The target is the PTS EIIB type-3 domain-containing protein from Erysipelotrichales.

Target sequence: MLVYICCATGNTSSMFCKQIQKASSREQIYVEEIHELGTHLEDALRENDLVLAYGSAEIIDEKFIRRYHFEYHMQAIWLAPQMRYLKDSMKKKLNCFDIPIYIIDMKTFGKMNGKQALQDILDAMI

Starting binder sequence: MSEEEKERLRELVRRLVEIAKENDEVAEDVGYILEILDDALGAKDREVFEMIEKAIERVLKRLQ

The two are predicted to dock like this:
């Protein structure tokens, strides 16, 4: 199961993903920058329960997703709260895929509450 | 921004997050600061750094 956690430049989403990974007690979670993940996606998905990719919200479009075959695996995109204005444009750019787009809760983001974030991600997938 | 300045900003992020964990009333303000720090860590623009300083001052005032 692949989820994209993104922000403006990828720096705070990287930190956020690491807090989610650290908070997990039951799931084996793999974290990697989305460009780097593209070279070994299938191995990461086979070996882990959840794969968290991080990066910039602005890099993702149809060509990018198809280049790495993310359309077969990406279950959700979670935007950092300040990037919420991109949700509608991202939905349009990715309308050929059925990838839901969510907004990270501001308090969860400010606390870097990995446990709450993990719960929210897993709950949204049900 | 130099790598030394970026590392100081990363350490500031860690400290702000700990404050937010301990003080729910500033968690949203810290979230806002983290978004600005994201731009600073990825950008080369000094104006973002000034915005960070002002946001931090506001958080510190609320804790007093």

Every structure and binding outcome described here is a computational prediction, not a measurement.

## Mutant 1

What does K21R+E35G do to the starting binder?

Result: It far outperforms the start in silico and becomes the baseline. In helix 1, Lys21 only rests against the target's Lys111, whereas Arg21 also hydrogen-bonds to Gln19 and the backbone of Lys111 and Met112. In helix 2, Gly35 gives up most of glutamate's contact with the target's Gln82 and Phe109. Either swap could contribute.

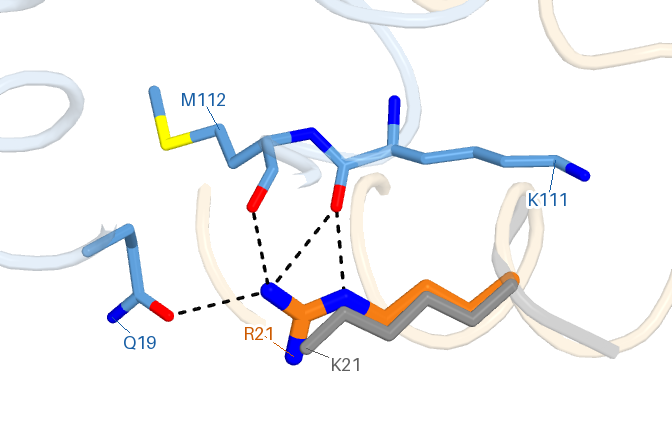
K21R near Gln19, Lys111 and Met112, with the old side chain gray, the new one orange and target residues blue. These views use one predicted model apiece and draw its polar contacts as dashes; the text counts only contacts that most of the models share.

## Mutant 2

How does G31I fare in helix 2?

Result: It falls far behind in the prediction. Gly31 only grazes the target's Met106, Phe109 and Gly110, and with isoleucine no reliable complex emerges. The gap is probably too narrow for it.

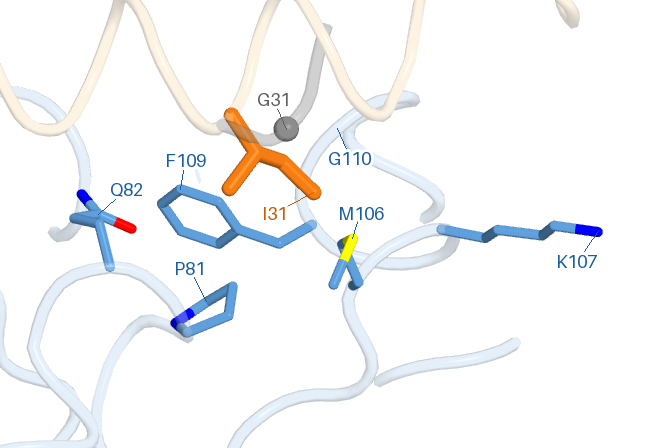
G31I near the target's Met106, Phe109 and Gly110.

## Mutant 3

What happens with R21W?

Result: This mutant badly underperforms in silico and cannot be placed convincingly on the target. Tryptophan's rigid ring probably cannot reproduce arginine's hydrogen bonds to the target's Gln19, Lys111 and Met112.

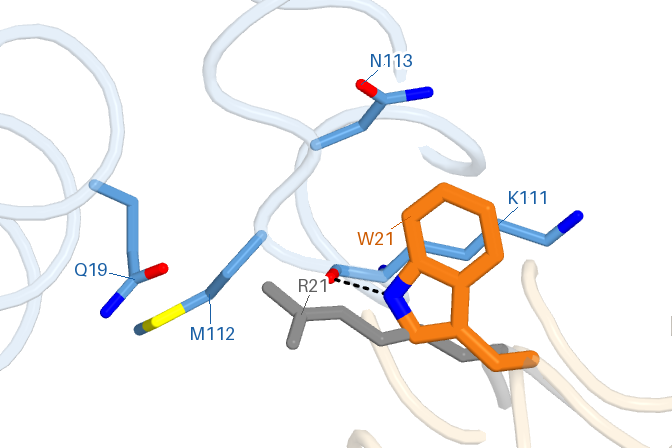
R21W near the target's Gln19, Lys111 and Met112.

## Mutant 4

What does G31A change?

Result: The mutant is predicted to bind more tightly and becomes the baseline. Ala31 nestles against the target's Met106 and Phe109, which glycine only brushes, and the binder's Asp24 gains packing against Lys107. A methyl group seems to fill the gap, and alanine also favors a helix.

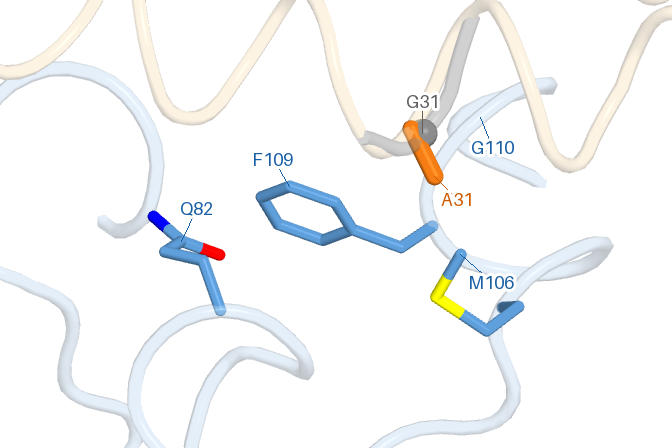
G31A near the target's Met106 and Phe109.

## Mutant 5

Does L34I make a difference in helix 2?

Result: It comes out about level in the prediction and is not kept. Ile34 retains leucine's contacts with the target's Phe109 and Gly110 and adds Thr12. Either hydrophobic shape appears to serve.

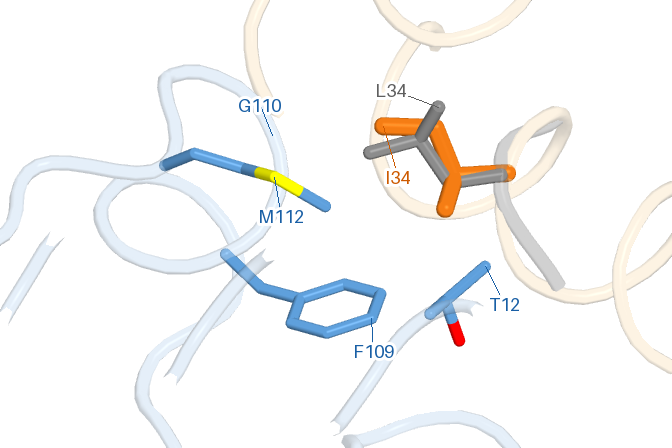
L34I near the target's Thr12, Phe109 and Gly110.

## Mutant 6

How does A31M compare with the baseline?

Result: It comes out far behind in the prediction, with no dependable binding arrangement. Methionine is flexible, but probably too large for alanine's spot against the target's Met106 and Phe109.

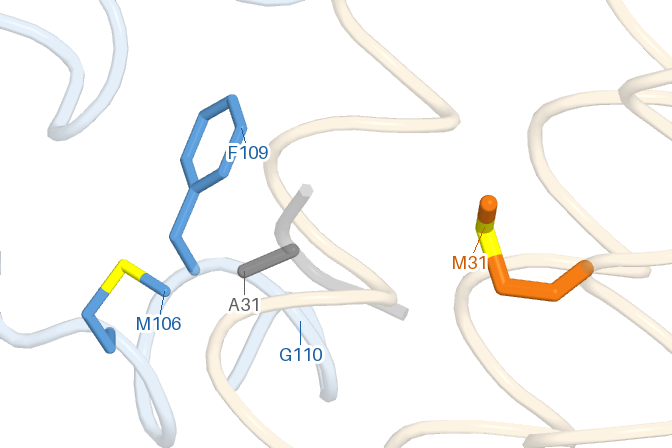
A31M, laid onto the earlier design's pose, near the target's Met106, Phe109 and Gly110.

## Mutant 7

What does L41M do, farther along helix 2?

Result: It outperforms the baseline in silico and replaces it. Both leucine and methionine lie against the target's Asn11, so the contacts do not explain the gain. The unbranched chain may simply settle there more easily.

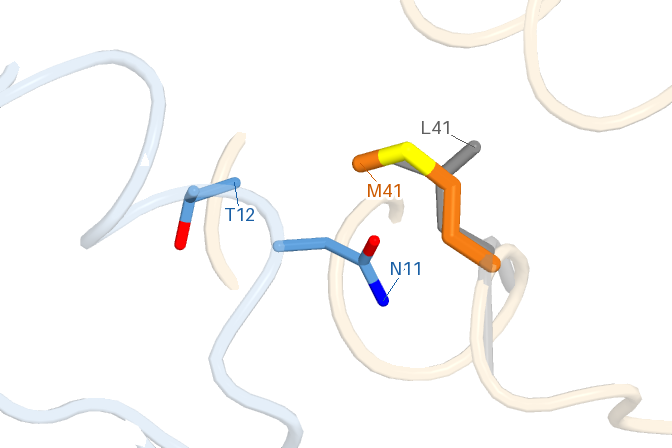
L41M near the target's Asn11 and Thr12.

## Mutant 8

Does I33L matter?

Result: Predicted binding is tighter, and the swap is carried forward. Neither residue at this helix 2 position keeps contact with the target, and the binder's Leu34 even loses its contact with Met112. The interface offers no explanation, though leucine may suit the binder's own helix better.

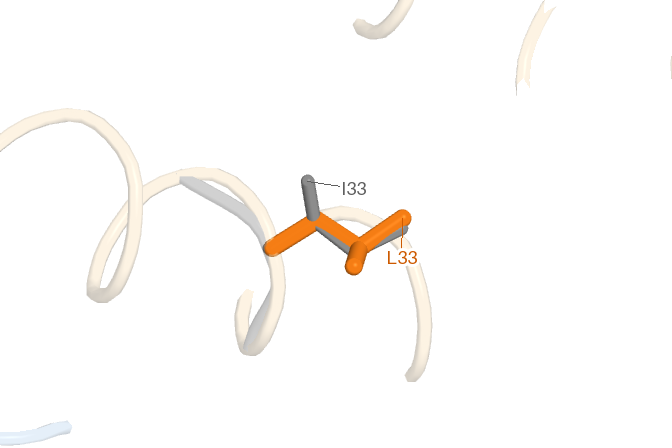
I33L, with no target residue close enough to draw.

## Mutant 9

What follows from L34Q+D38L in helix 2?

Result: The pair is predicted to bind much more weakly. Asp38 hydrogen-bonds to the target's backbone at Ala8, Thr9, Asn11 and Thr12, and to both threonine side chains. Leu38 sits at the same site but makes none of these bonds.

Gln34 stays against the target's Phe109 and adds a hydrogen bond to the Gly110 backbone, while the binder's Ala31 trades Phe109 contact for a backbone hydrogen bond to Gln82. Losing the aspartate is the likelier cause, though the swaps are not separated.

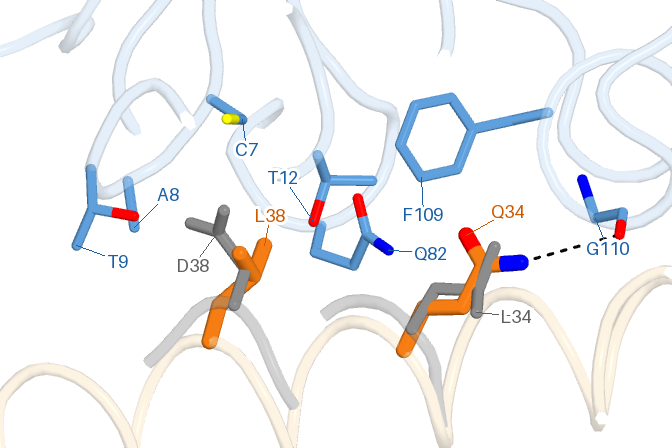
L34Q+D38L near the target's Cys7, Ala8, Thr9, Thr12, Phe109 and Gly110.

## Mutant 10

How does I36V+D38E fare?

Result: It underperforms the baseline in silico. Glu38 keeps the charge and most of the hydrogen bonds, but loses the bond to the target's Thr9 backbone and the packing against Ala8 and Thr9. Nearby in helix 2, Val36 loses isoleucine's faint contact with the target's Gln82. Glutamate may be too long, but either swap could be responsible.

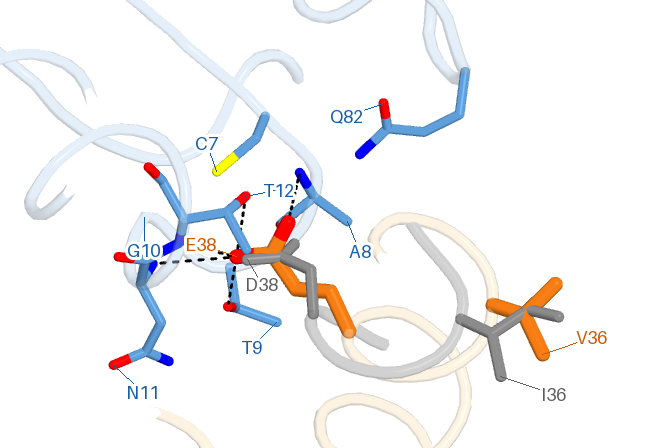
I36V+D38E near the target's Cys7 to Thr12 and Gln82.

## Mutant 11

What about D38M alone?

Result: Predicted binding is far weaker, and no trustworthy complex forms. Methionine cannot replace the carboxylate that gathers hydrogen bonds from the target's Ala8, Thr9, Asn11 and Thr12. This single swap suggests that Asp38 anchors the binder.

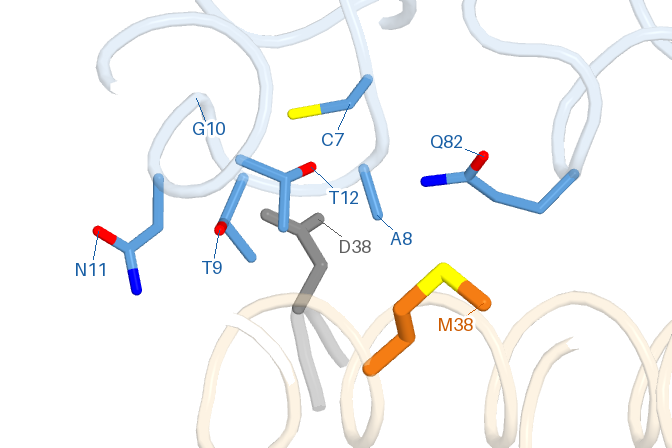
D38M near the target's Cys7 to Thr12.

## Mutant 12

What does R10K+E22R+Y32K+L34I do?

Result: The combination comes out ahead in the prediction and becomes the baseline. In helix 1, Lys10 keeps arginine's contact with the target's Met15 and adds Asn11, while position 22 still has no lasting contact. In helix 2, Lys32 reaches the target's Met106, which tyrosine does not, and Ile34 extends leucine's Phe109 contact to Thr12, Gly110 and Met112.

The binder's Arg14 also meets the target's Met15, although Asp38 loses its bond to the Asn11 backbone. Broader packing may explain the gain, but no single swap can be credited, and L34I alone was neutral earlier.

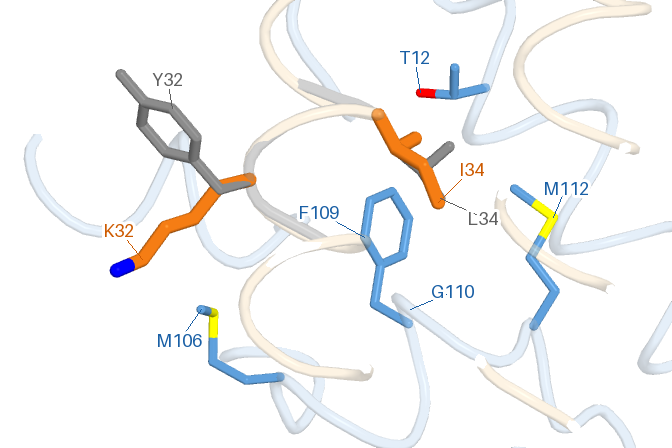
L34I and Y32K near the target's Thr12, Met106, Phe109, Gly110 and Met112.

## Mutant 13

How does D24E+G35L+D38Y+M41V compare?

Result: It falls far behind in the prediction, leaving its position on the target uncertain. These helix 2 swaps lengthen Asp24, which forms salt bridges with the target's Lys107 and Lys111, add bulk near Gln82, replace the Asp38 carboxylate with a ring, and shorten the side chain against Asn11. Losing Asp38 could be enough, but the effects cannot be separated.

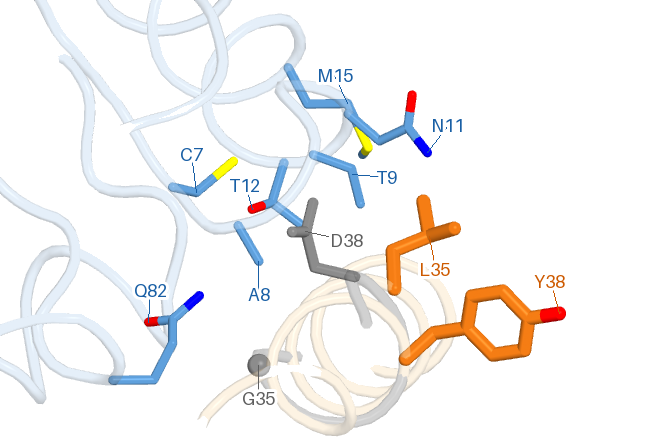
D38Y and G35L near the target's Cys7, Ala8, Thr9, Thr12 and Gln82.

## Mutant 14

What is the effect of E28S in helix 2?

Result: Predicted binding is essentially unchanged, so the baseline stays. Glu28 lies against the target's Met106 and Lys107, while serine reaches only Met106. Neither the charge nor this Lys107 contact seems essential.

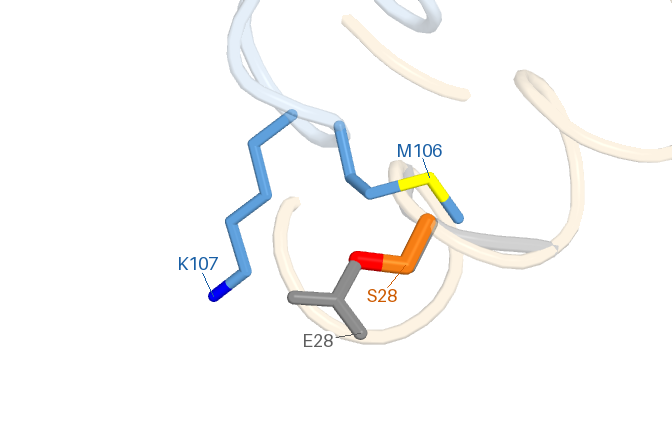
E28S near the target's Met106 and Lys107.

## Mutant 15

What happens with R21Q+D24S+A31R+I34V?

Result: The mutant greatly underperforms in silico and yields no credible complex. It removes the arginine that bonds to the target's Gln19 and nearby backbone, along with the aspartate that pairs with Lys107 and Lys111. It also puts a large residue against Met106 and Phe109 and trims the one beside Gly110. Any of these could contribute.

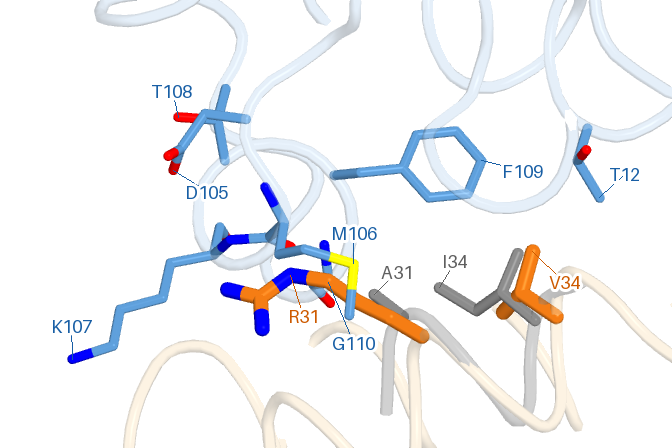
I34V and A31R, laid onto the earlier design's pose, near the target's Thr12, Met106, Phe109 and Gly110.

## Mutant 16

How does A31V fare?

Result: It is predicted to bind far more weakly. Val31 keeps alanine's contacts with the target's Met106 and Phe109 and adds Pro81. However, the binder's Glu28, Lys32 and Ile34 lose contact with Lys107, Met106 and Gly110, respectively. Even this modest extra bulk appears to push helix 2 out of place.

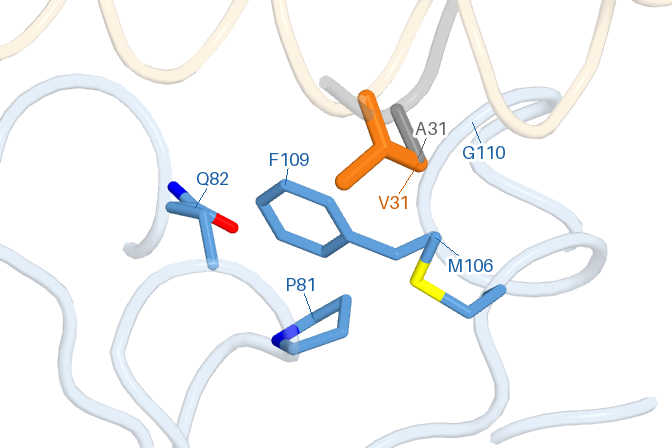
A31V near the target's Pro81, Met106 and Phe109.

## Mutant 17

What does A20L do in helix 1?

Result: It lands far behind the baseline in the prediction, without a reliable placement on the target. Ala20 sits against the target's Lys111, and leucine probably crowds that close approach.

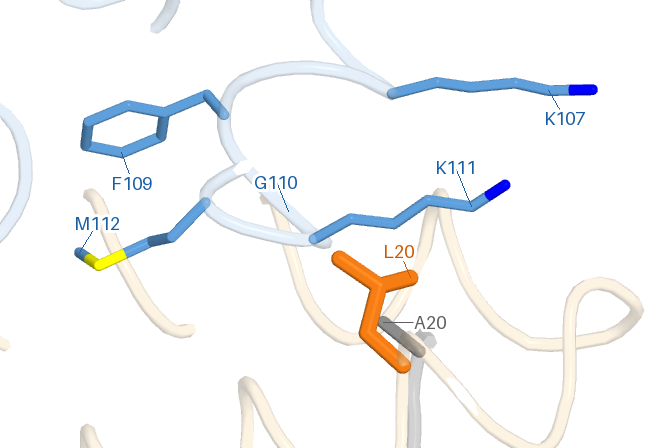
A20L, laid onto the earlier design's pose, near the target's Gly110, Lys111 and Met112.

## Mutant 18

What comes of M41I+G42D in helix 2?

Result: Much weaker binding is predicted. Ile41 loses methionine's contact with the target's Asn11, while Asp42, like glycine, only skims Thr9. The binder's Lys10, Arg14 and Ile34 also lose contact with Asn11, Met15 and Met112, respectively. This suggests a shift of both helices, which either swap could cause.

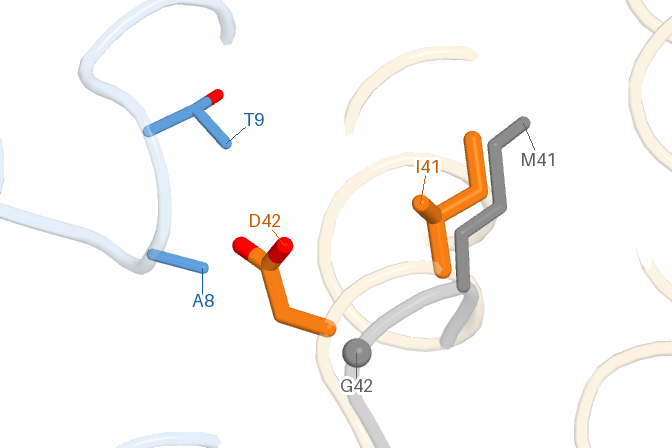
M41I+G42D, with the old binder laid onto the new pose, near the target's Ala8 and Thr9.

## What the predictions favor

The best design is mutant 12, which carries R10K+K21R+E22R+G31A+Y32K+I33L+L34I+E35G+L41M. It far outperforms the start in silico, with a confidently modelled interface.

Final binder sequence: MSEEEKERLKELVRRLVEIARRNDEVAEDVAKLIGILDDAMGAKDREVFEMIEKAIERVLKRLQ

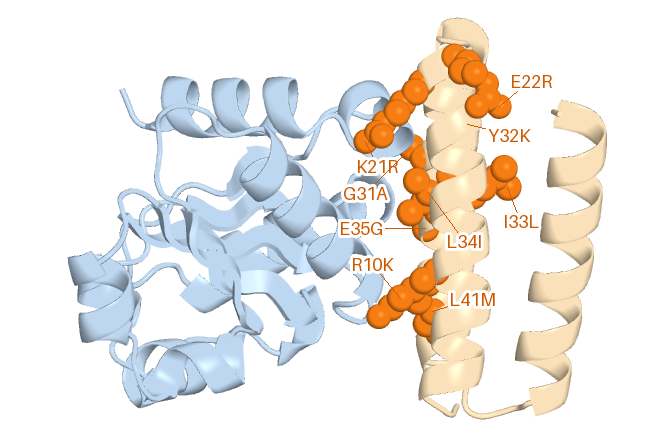
The final complex, with the target pale blue, the binder pale orange and side chains that differ from the start as orange spheres.

The predictions favor a binder with polar anchors on both helices. Asp38 offers a short carboxylate to the backbone and threonine hydroxyls of the target's Ala8 to Thr12 stretch. Arg21 donates hydrogen bonds to the target's Gln19 and the backbone of Lys111 and Met112. Asp24 pairs with the target's Lys107 and Lys111, although it is never changed alone.

Around these anchors, the predictions favor carefully sized nonpolar side chains: alanine at binder position 31 against the target's Met106 and Phe109, alanine at 20 against Lys111, leucine or isoleucine at 34 against Phe109, and methionine at 41 against Asn11. Leucine is preferred at 33, away from the target, and position 28 tolerates serine.

The swaps to avoid, according to the predictions, are those that remove the carboxylate at binder position 38, put tryptophan at 21, or add bulk beyond alanine at 20 or 31.